Biochemist: Which surface of the target does this minibinder cover? The target is a Tsi6 domain-containing protein from Pseudomonas.

Its sequence: MKKAIDYIDDAISMTRSRLETGSRDAVYSGLLYNLEFLRNVVLGVEKDKAQLHRLKIFVWPAEDFHRDDPEHSDALAIADHIRDQIARGLKIQLPDGQPPESLSNYR

The 71-residue starting binder: PSMAEIIAEVLAKELGLSEEKKEKVREIAEKAIKEEGYKEEVDEDDKPYINQVIFNLVASNPELYRIFRDN

Co-folded model of the target and the binder:
Amino acid sequence: MKKAIDYIDDAISMTRSRLETGSRDAVYSGLLYNLEFLRNVVLGVEKDKAQLHRLKIFVWPAEDFHRDDPEHSDALAIADHIRDQIARGLKIQLPDGQPPESLSNYR
Amino acid sequence: PSMAEIIAEVLAKELGLSEEKKEKVREIAEKAIKEEGYKEEVDEDDKPYINQVIFNLVASNPELYRIFRDN
């Protein structure tokens, strides 16, 4: 059963892969920075959840990005949904009908 | 050093931008940095932060996104 952290780790892994094979080091490094911040919130290492409201994961036209790299686009969309749910204090709704998670278990 | 100038230099180098587009990036970045409250002056220890700001601006600014997408 995949948990929120597993989806975030998938997004991180895909972003690292694109960073290693491309010439767009700054943009992908910045995305990794934001994904690692989100990961640390889920793990309870980062306590300042308020920053999640402004944290950028994937806010751009998904049609363009999804066309070129659908797997990475989908992974980022899932991570961004998790970010939003945690920022709002909601139960985390995961893909494939998996049970919601409560971030309160990670404090 | 100026964050806006560094961002313009980095993106111009990585994307192969003309001097005209590089200056356009600098102008957009300077405005966005002030509006969002990012650090306007940075040093070498700030590189991860600079990269975060670069991504944030490309992700949130339509004109910067189009420059990134098209190059």

Structural biologist: It covers two stretches of helix and loop on the target, roughly Ser23 to Asn34 and Lys56 to Asp68. All the structures and outcomes here are computed, so they describe how good an interface looks in prediction, with no experiment behind them.

Biochemist: What does Q52V do to the binder?

Structural biologist: Gln52, in helix 3, rests against target Tyr33 and hydrogen-bonds to Asn34. The mutant comes out ahead in the prediction and becomes the working design. Valine keeps Tyr33 without the hydrogen bond, while binder Phe55 and Ala59 gain contact with target Trp60. A compact nonpolar group probably fits better here.

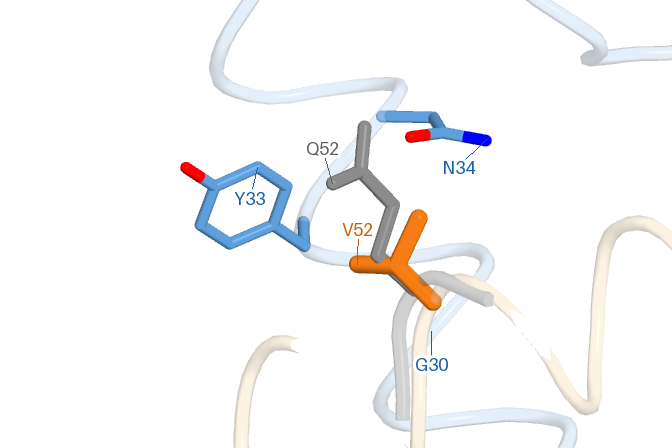
Q52V beside target Gly30, Tyr33 and Asn34, with the old side chain gray, the new one orange and target residues blue. The close-ups each come from a single predicted structure, whose polar contacts are dashed; some don't hold up in repeat predictions, and the text doesn't count them.

Biochemist: And S60D?

Structural biologist: Ser60, also in helix 3, touches target Lys56. The prediction comes out about level, so serine stays. Aspartate forms a salt bridge with that lysine, but the cost of shedding water may cancel the benefit.

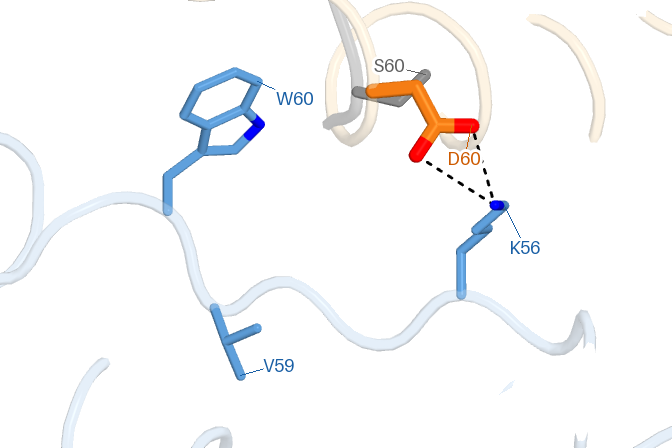
S60D with target Lys56, Val59 and Trp60.

Biochemist: What about E14N, in helix 1?

Structural biologist: Glu14 lies against target Arg24 and Asp25 and hydrogen-bonds to the backbone of Asp25 and Ala26. This mutant falls behind. Asparagine retains only the Ala26 bond, suggesting that glutamate's reach outweighs its repulsion from Asp25.

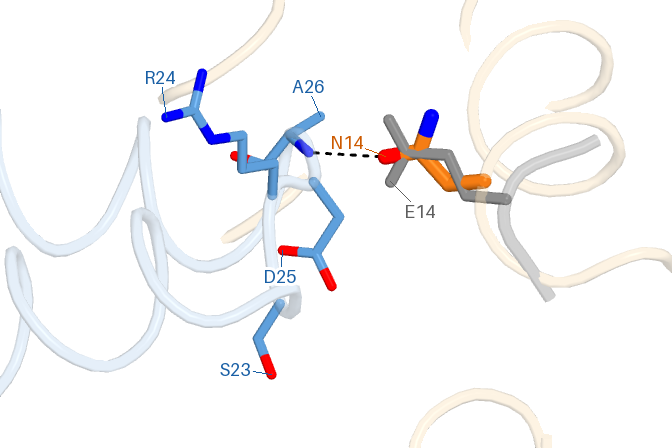
E14N with target Arg24, Asp25 and Ala26.

Biochemist: And V10M, in the same helix?

Structural biologist: Val10 only grazes target Ala26. Methionine comes out behind in the prediction. It makes the same marginal contact, so the interface offers no clear explanation.

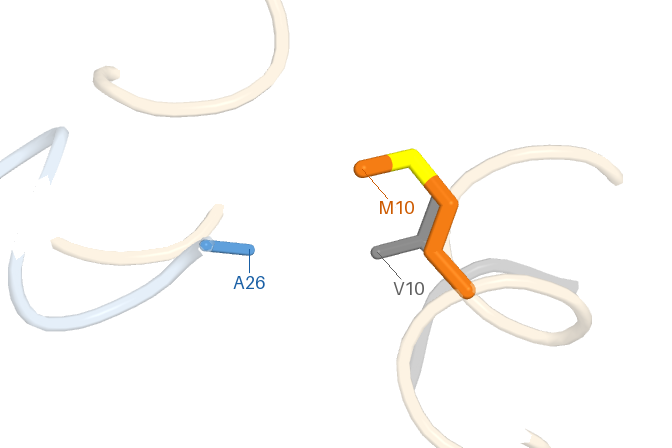
V10M near target Ala26.

Biochemist: How does I54M with Y65F fare?

Structural biologist: Ile54 in helix 3 meets target Ala26 and Val27; Tyr65 in helix 4 meets target Trp60, Pro61 and Asp64. The pair trails the working design. Those contacts survive and the new ring adds the target's Phe65, but binder Glu14 and Ala59 lose some packing. That may be the cost, though neither change can be singled out.

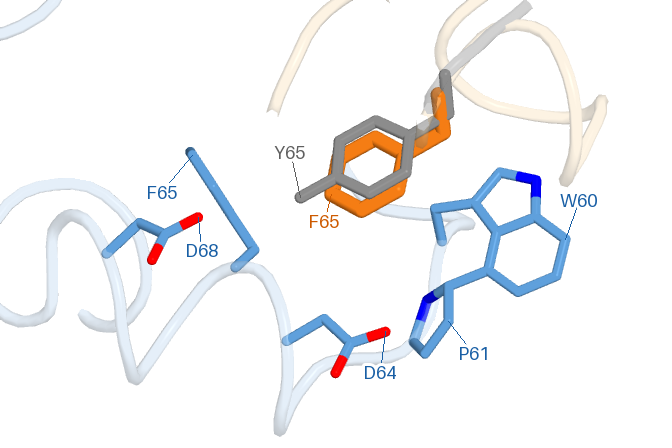
Y65F with target Trp60, Pro61, Asp64 and Phe65.

Biochemist: What about F55T with Y65A?

Structural biologist: Phe55, in helix 3, nestles among target Val27, Gly30, Leu31, Lys56, Ile57 and Trp60, while Tyr65 covers the patch around target Pro61. The prediction puts this mutant behind. Threonine hydrogen-bonds to the target backbone but packs against only Gly30 and Leu31, and alanine holds no steady contact. Losing both rings probably leaves too much nonpolar surface uncovered.

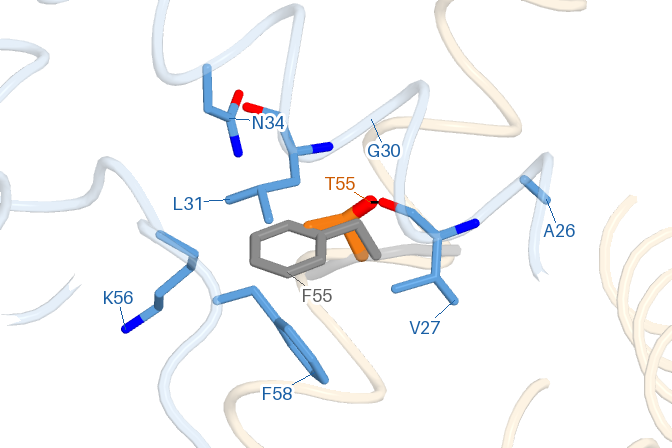
F55T with target Val27, Gly30, Leu31 and Lys56.

Biochemist: And P62K with F68W, both in helix 4?

Structural biologist: Pro62 has no steady partner in the working design. Phe68 touches target Arg24, Val27, Tyr28 and Trp60, with a backbone hydrogen bond to Arg24. This pair comes out ahead, and both changes are carried forward. Tryptophan keeps all those partners except Trp60, lysine reaches target Pro61, and binder Arg66 gains a salt bridge to target Asp64. Helix 4 may sit better, through either change or both.

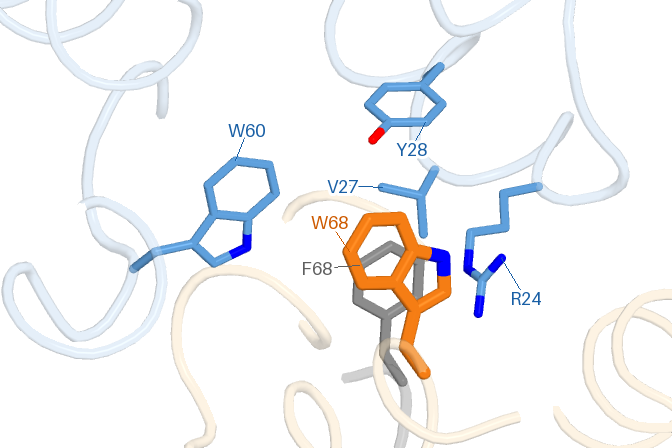
F68W with target Arg24, Val27, Tyr28 and Trp60.

Biochemist: What happens with I54T and R69K?

Structural biologist: Ile54 now touches just target Ala26. Arg69, in helix 4, forms a salt bridge with target Asp68 and a backbone hydrogen bond to Arg24. The mutant moves ahead in the prediction and becomes the working design. Threonine keeps Ala26; lysine keeps both partners but not the salt bridge. Binder Glu14 gains packing against target Arg24, though the contacts don't clearly explain the improvement.

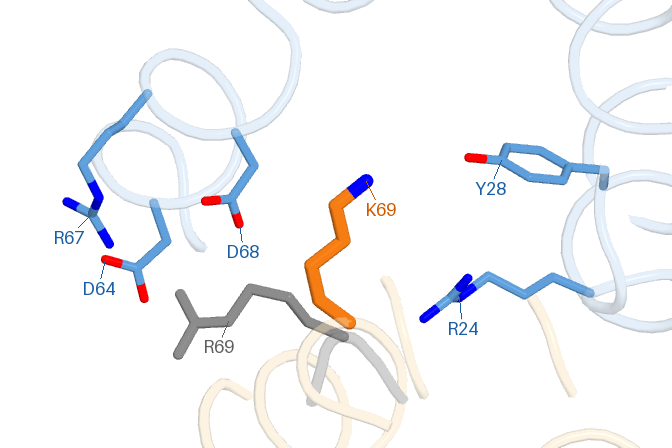
R69K with target Arg24, Asp64 and Asp68.

Biochemist: And L15E with K62M?

Structural biologist: Leu15, in helix 1, leans on target Arg24, and Lys62 now just brushes target Pro61 and Asp64. The result is far behind. The binder cannot be placed reliably, so there are no new contacts to interpret. A charge replacing leucine might disturb the binder's own packing.

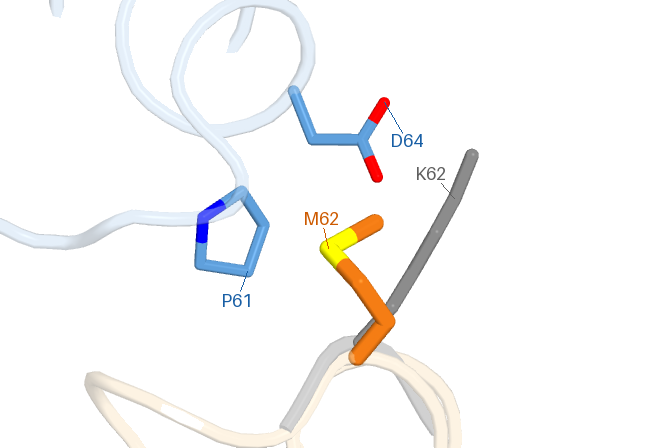
K62M, overlaid on the earlier design's pose, near target Pro61 and Asp64.

Biochemist: What about E14M with N71W?

Structural biologist: Glu14 holds the target backbone at Asp25 and Ala26, while Asn71, at the binder's tail, skims target Arg24. This mutant lands far behind in the prediction. Both new side chains touch Arg24, but position 14 loses its hydrogen bonds and binder Trp68 loses its bond to Arg24. Nonpolar contact apparently cannot replace them.

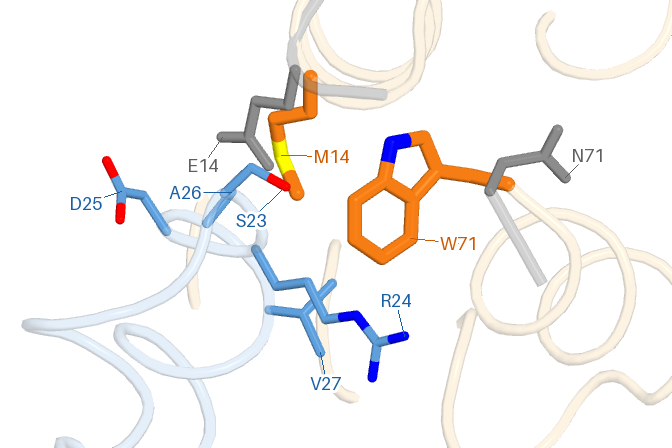
E14M and N71W with target Arg24, Asp25 and Ala26.

Biochemist: What does F55I do alone?

Structural biologist: Phe55 currently contacts target Val27, Gly30, Leu31 and Lys56. Isoleucine comes out far behind. It loses Lys56, and binder Asn56 loses its hydrogen bond to target Asn34. Being hydrophobic seems insufficient; the ring's size and shape probably matter.

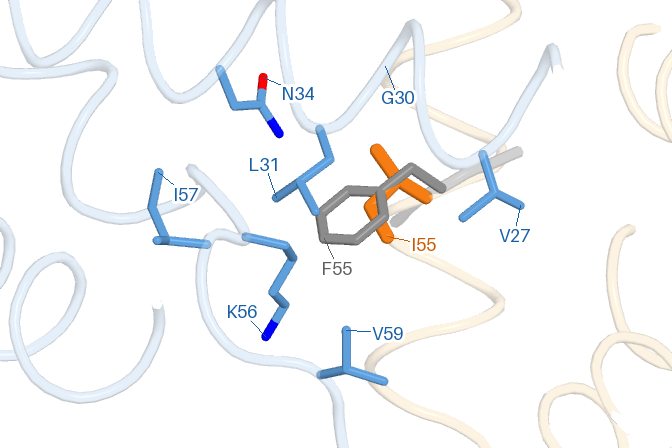
F55I with target Val27, Gly30, Leu31, Asn34 and Lys56.

Biochemist: And Y65A with K69A?

Structural biologist: Tyr65 now spans target Val59, Pro61, Asp64 and Phe65 and hydrogen-bonds to Asp68. Lys69 meets target Arg24 and Asp68. The prediction leaves this pair far behind. Both alanines make only glancing contact, which probably strips helix 4 of much of its support.

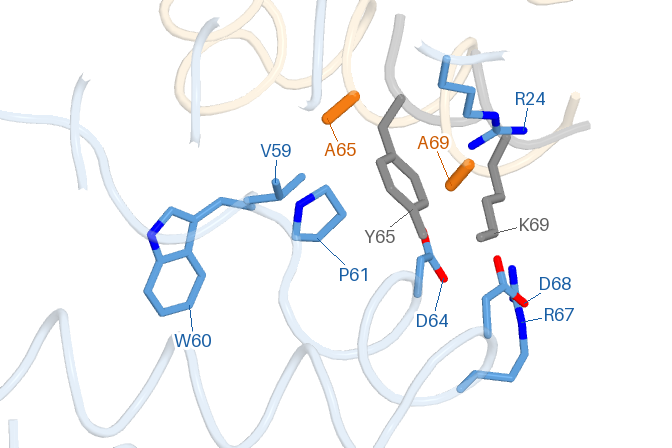
Y65A and K69A with target Arg24, Pro61, Asp64 and Asp68.

Biochemist: How about E14Y with Y65R?

Structural biologist: Glu14 bonds to the backbone of target Asp25 and Ala26, and Tyr65 has that broad patch around target Pro61. Together the changes fall far behind. The new tyrosine keeps those backbone bonds and adds one to target Arg24, but arginine touches only target Trp60 and Pro61. Thinner packing there and elsewhere may be responsible.

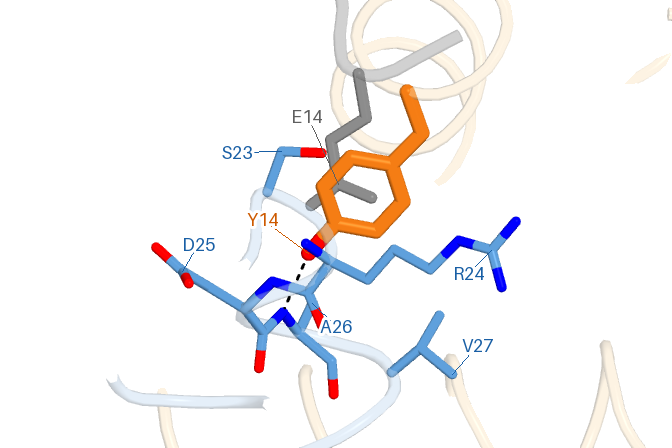
E14Y near target Ser23 to Val27, with the old binder overlaid on the new pose.

Biochemist: And N51Y with V58Y, in helix 3?

Structural biologist: Asn51 sits against target Ala26 and Ser29, and Val58 against target Val27. This mutant trails by a wide margin. Tyr51 keeps the same partners, but Tyr58 scarcely reaches target Trp60 and the binder shifts position. Two large rings may crowd this close approach between helices.

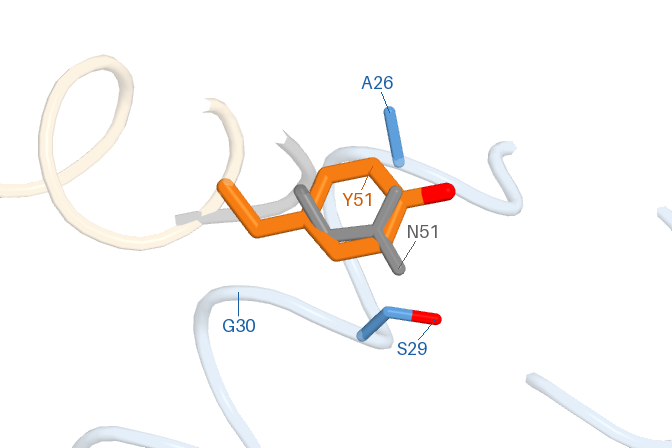
N51Y with target Ala26, Ser29 and Gly30.

Biochemist: What about F55M with W68Y?

Structural biologist: Phe55 occupies the site around target Gly30 and Leu31, and Trp68 covers target Arg24, Val27 and Tyr28. In the prediction, the pair is far behind. Methionine keeps the ring's partners and adds target Ile57, but Tyr68 misses Tyr28, and binder Tyr65 loses target Phe65 and Asp68. Either change might unsettle helix 4.

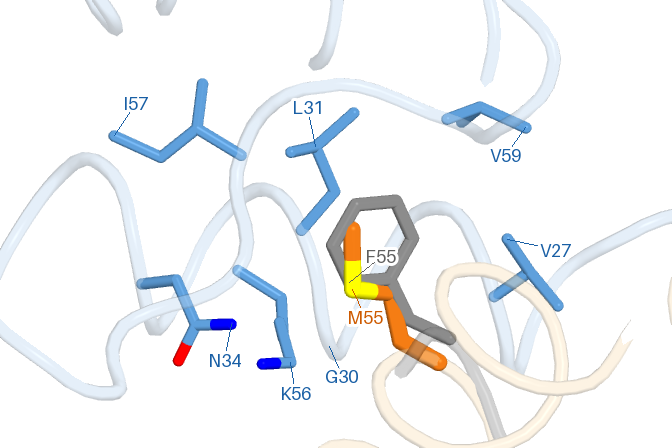
F55M with target Val27, Gly30, Leu31, Lys56 and Ile57.

Biochemist: And N51H with F55I?

Structural biologist: Asn51 touches target Ala26 and Ser29, a turn away from Phe55 on target Val27, Gly30, Leu31 and Lys56. The mutant comes out far behind. Histidine preserves its position's contacts, while isoleucine retains only Gly30 and Leu31. Since F55I alone does so poorly, histidine need not be at fault.

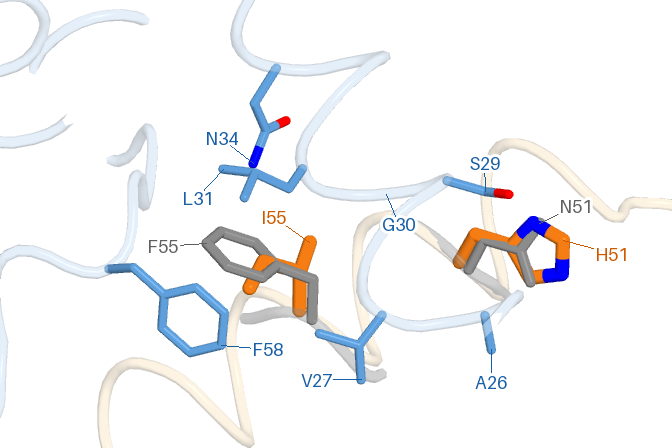
F55I and N51H with target Ala26, Ser29, Gly30 and Leu31.

Biochemist: What happens with D45N and V52Q?

Structural biologist: Asp45, in a binder loop, has no lasting target contact, and Val52 rests on target Tyr33. The prediction places this pair behind. Glutamine restores the hydrogen bond to target Asn34, again suggesting that it is worth less than valine's fit, although D45N may contribute.

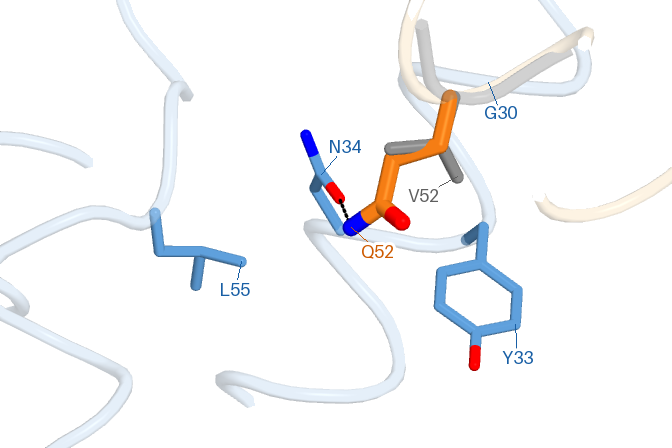
V52Q with target Gly30, Tyr33 and Asn34.

Biochemist: And N51Q with K69Y?

Structural biologist: Asn51 contacts target Ala26 and Ser29; Lys69 contacts target Arg24 and Asp68. This mutant falls far behind. Tyrosine adds packing and hydrogen bonds around target Asp64 and Asp68, but glutamine loses Ala26, and binder Leu15, Ala59 and Tyr65 each give up packing. The local gains may come at the expense of the overall fit.

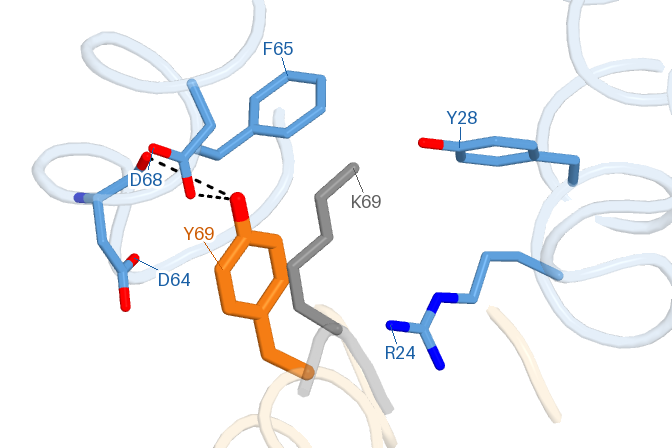
K69Y with target Arg24, Asp64, Phe65 and Asp68.

Biochemist: Which design is best overall?

Structural biologist: The one carrying Q52V, I54T, P62K, F68W and R69K. It comes out far ahead of the start, with a confidently predicted interface.

Its sequence: PSMAEIIAEVLAKELGLSEEKKEKVREIAEKAIKEEGYKEEVDEDDKPYINVVTFNLVASNKELYRIWKDN

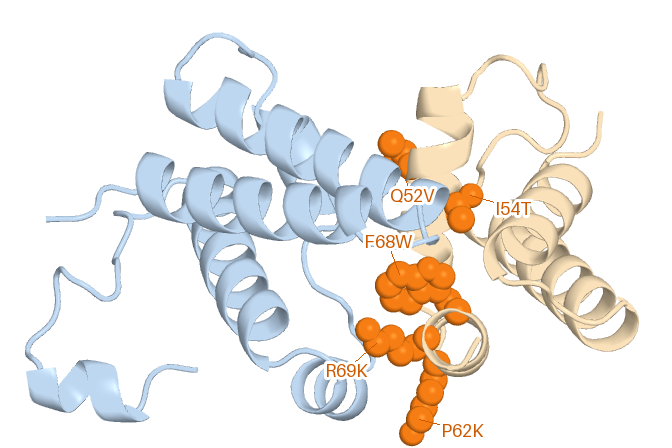
The final complex, with the target pale blue, the binder pale orange and side chains that differ from the start as orange spheres.

Biochemist: So what does this target want from a binder?

Structural biologist: In helix 3, the predictions favor phenylalanine at 55 against target Val27, Gly30 and Leu31, with compact neighbors: Asn51, Val52, Thr54 and Val58. In helix 1, they favor Glu14 reaching the target backbone and Leu15 against target Arg24. In helix 4, they favor aromatic Tyr65 and Trp68, with basic Arg66 and Lys69 facing the target's acidic Asp64 and Asp68. Glu14, Val52 and Phe55 have support from single changes; the rest is inferred from pairs and contacts.

The predictions argue against removing the rings at 55 and 65, shortening Glu14 or giving up its hydrogen bonds, and adding bulk around 51 and 58. An extra hydrogen bond or salt bridge does not by itself improve predicted binding, so preserve the surrounding fit first.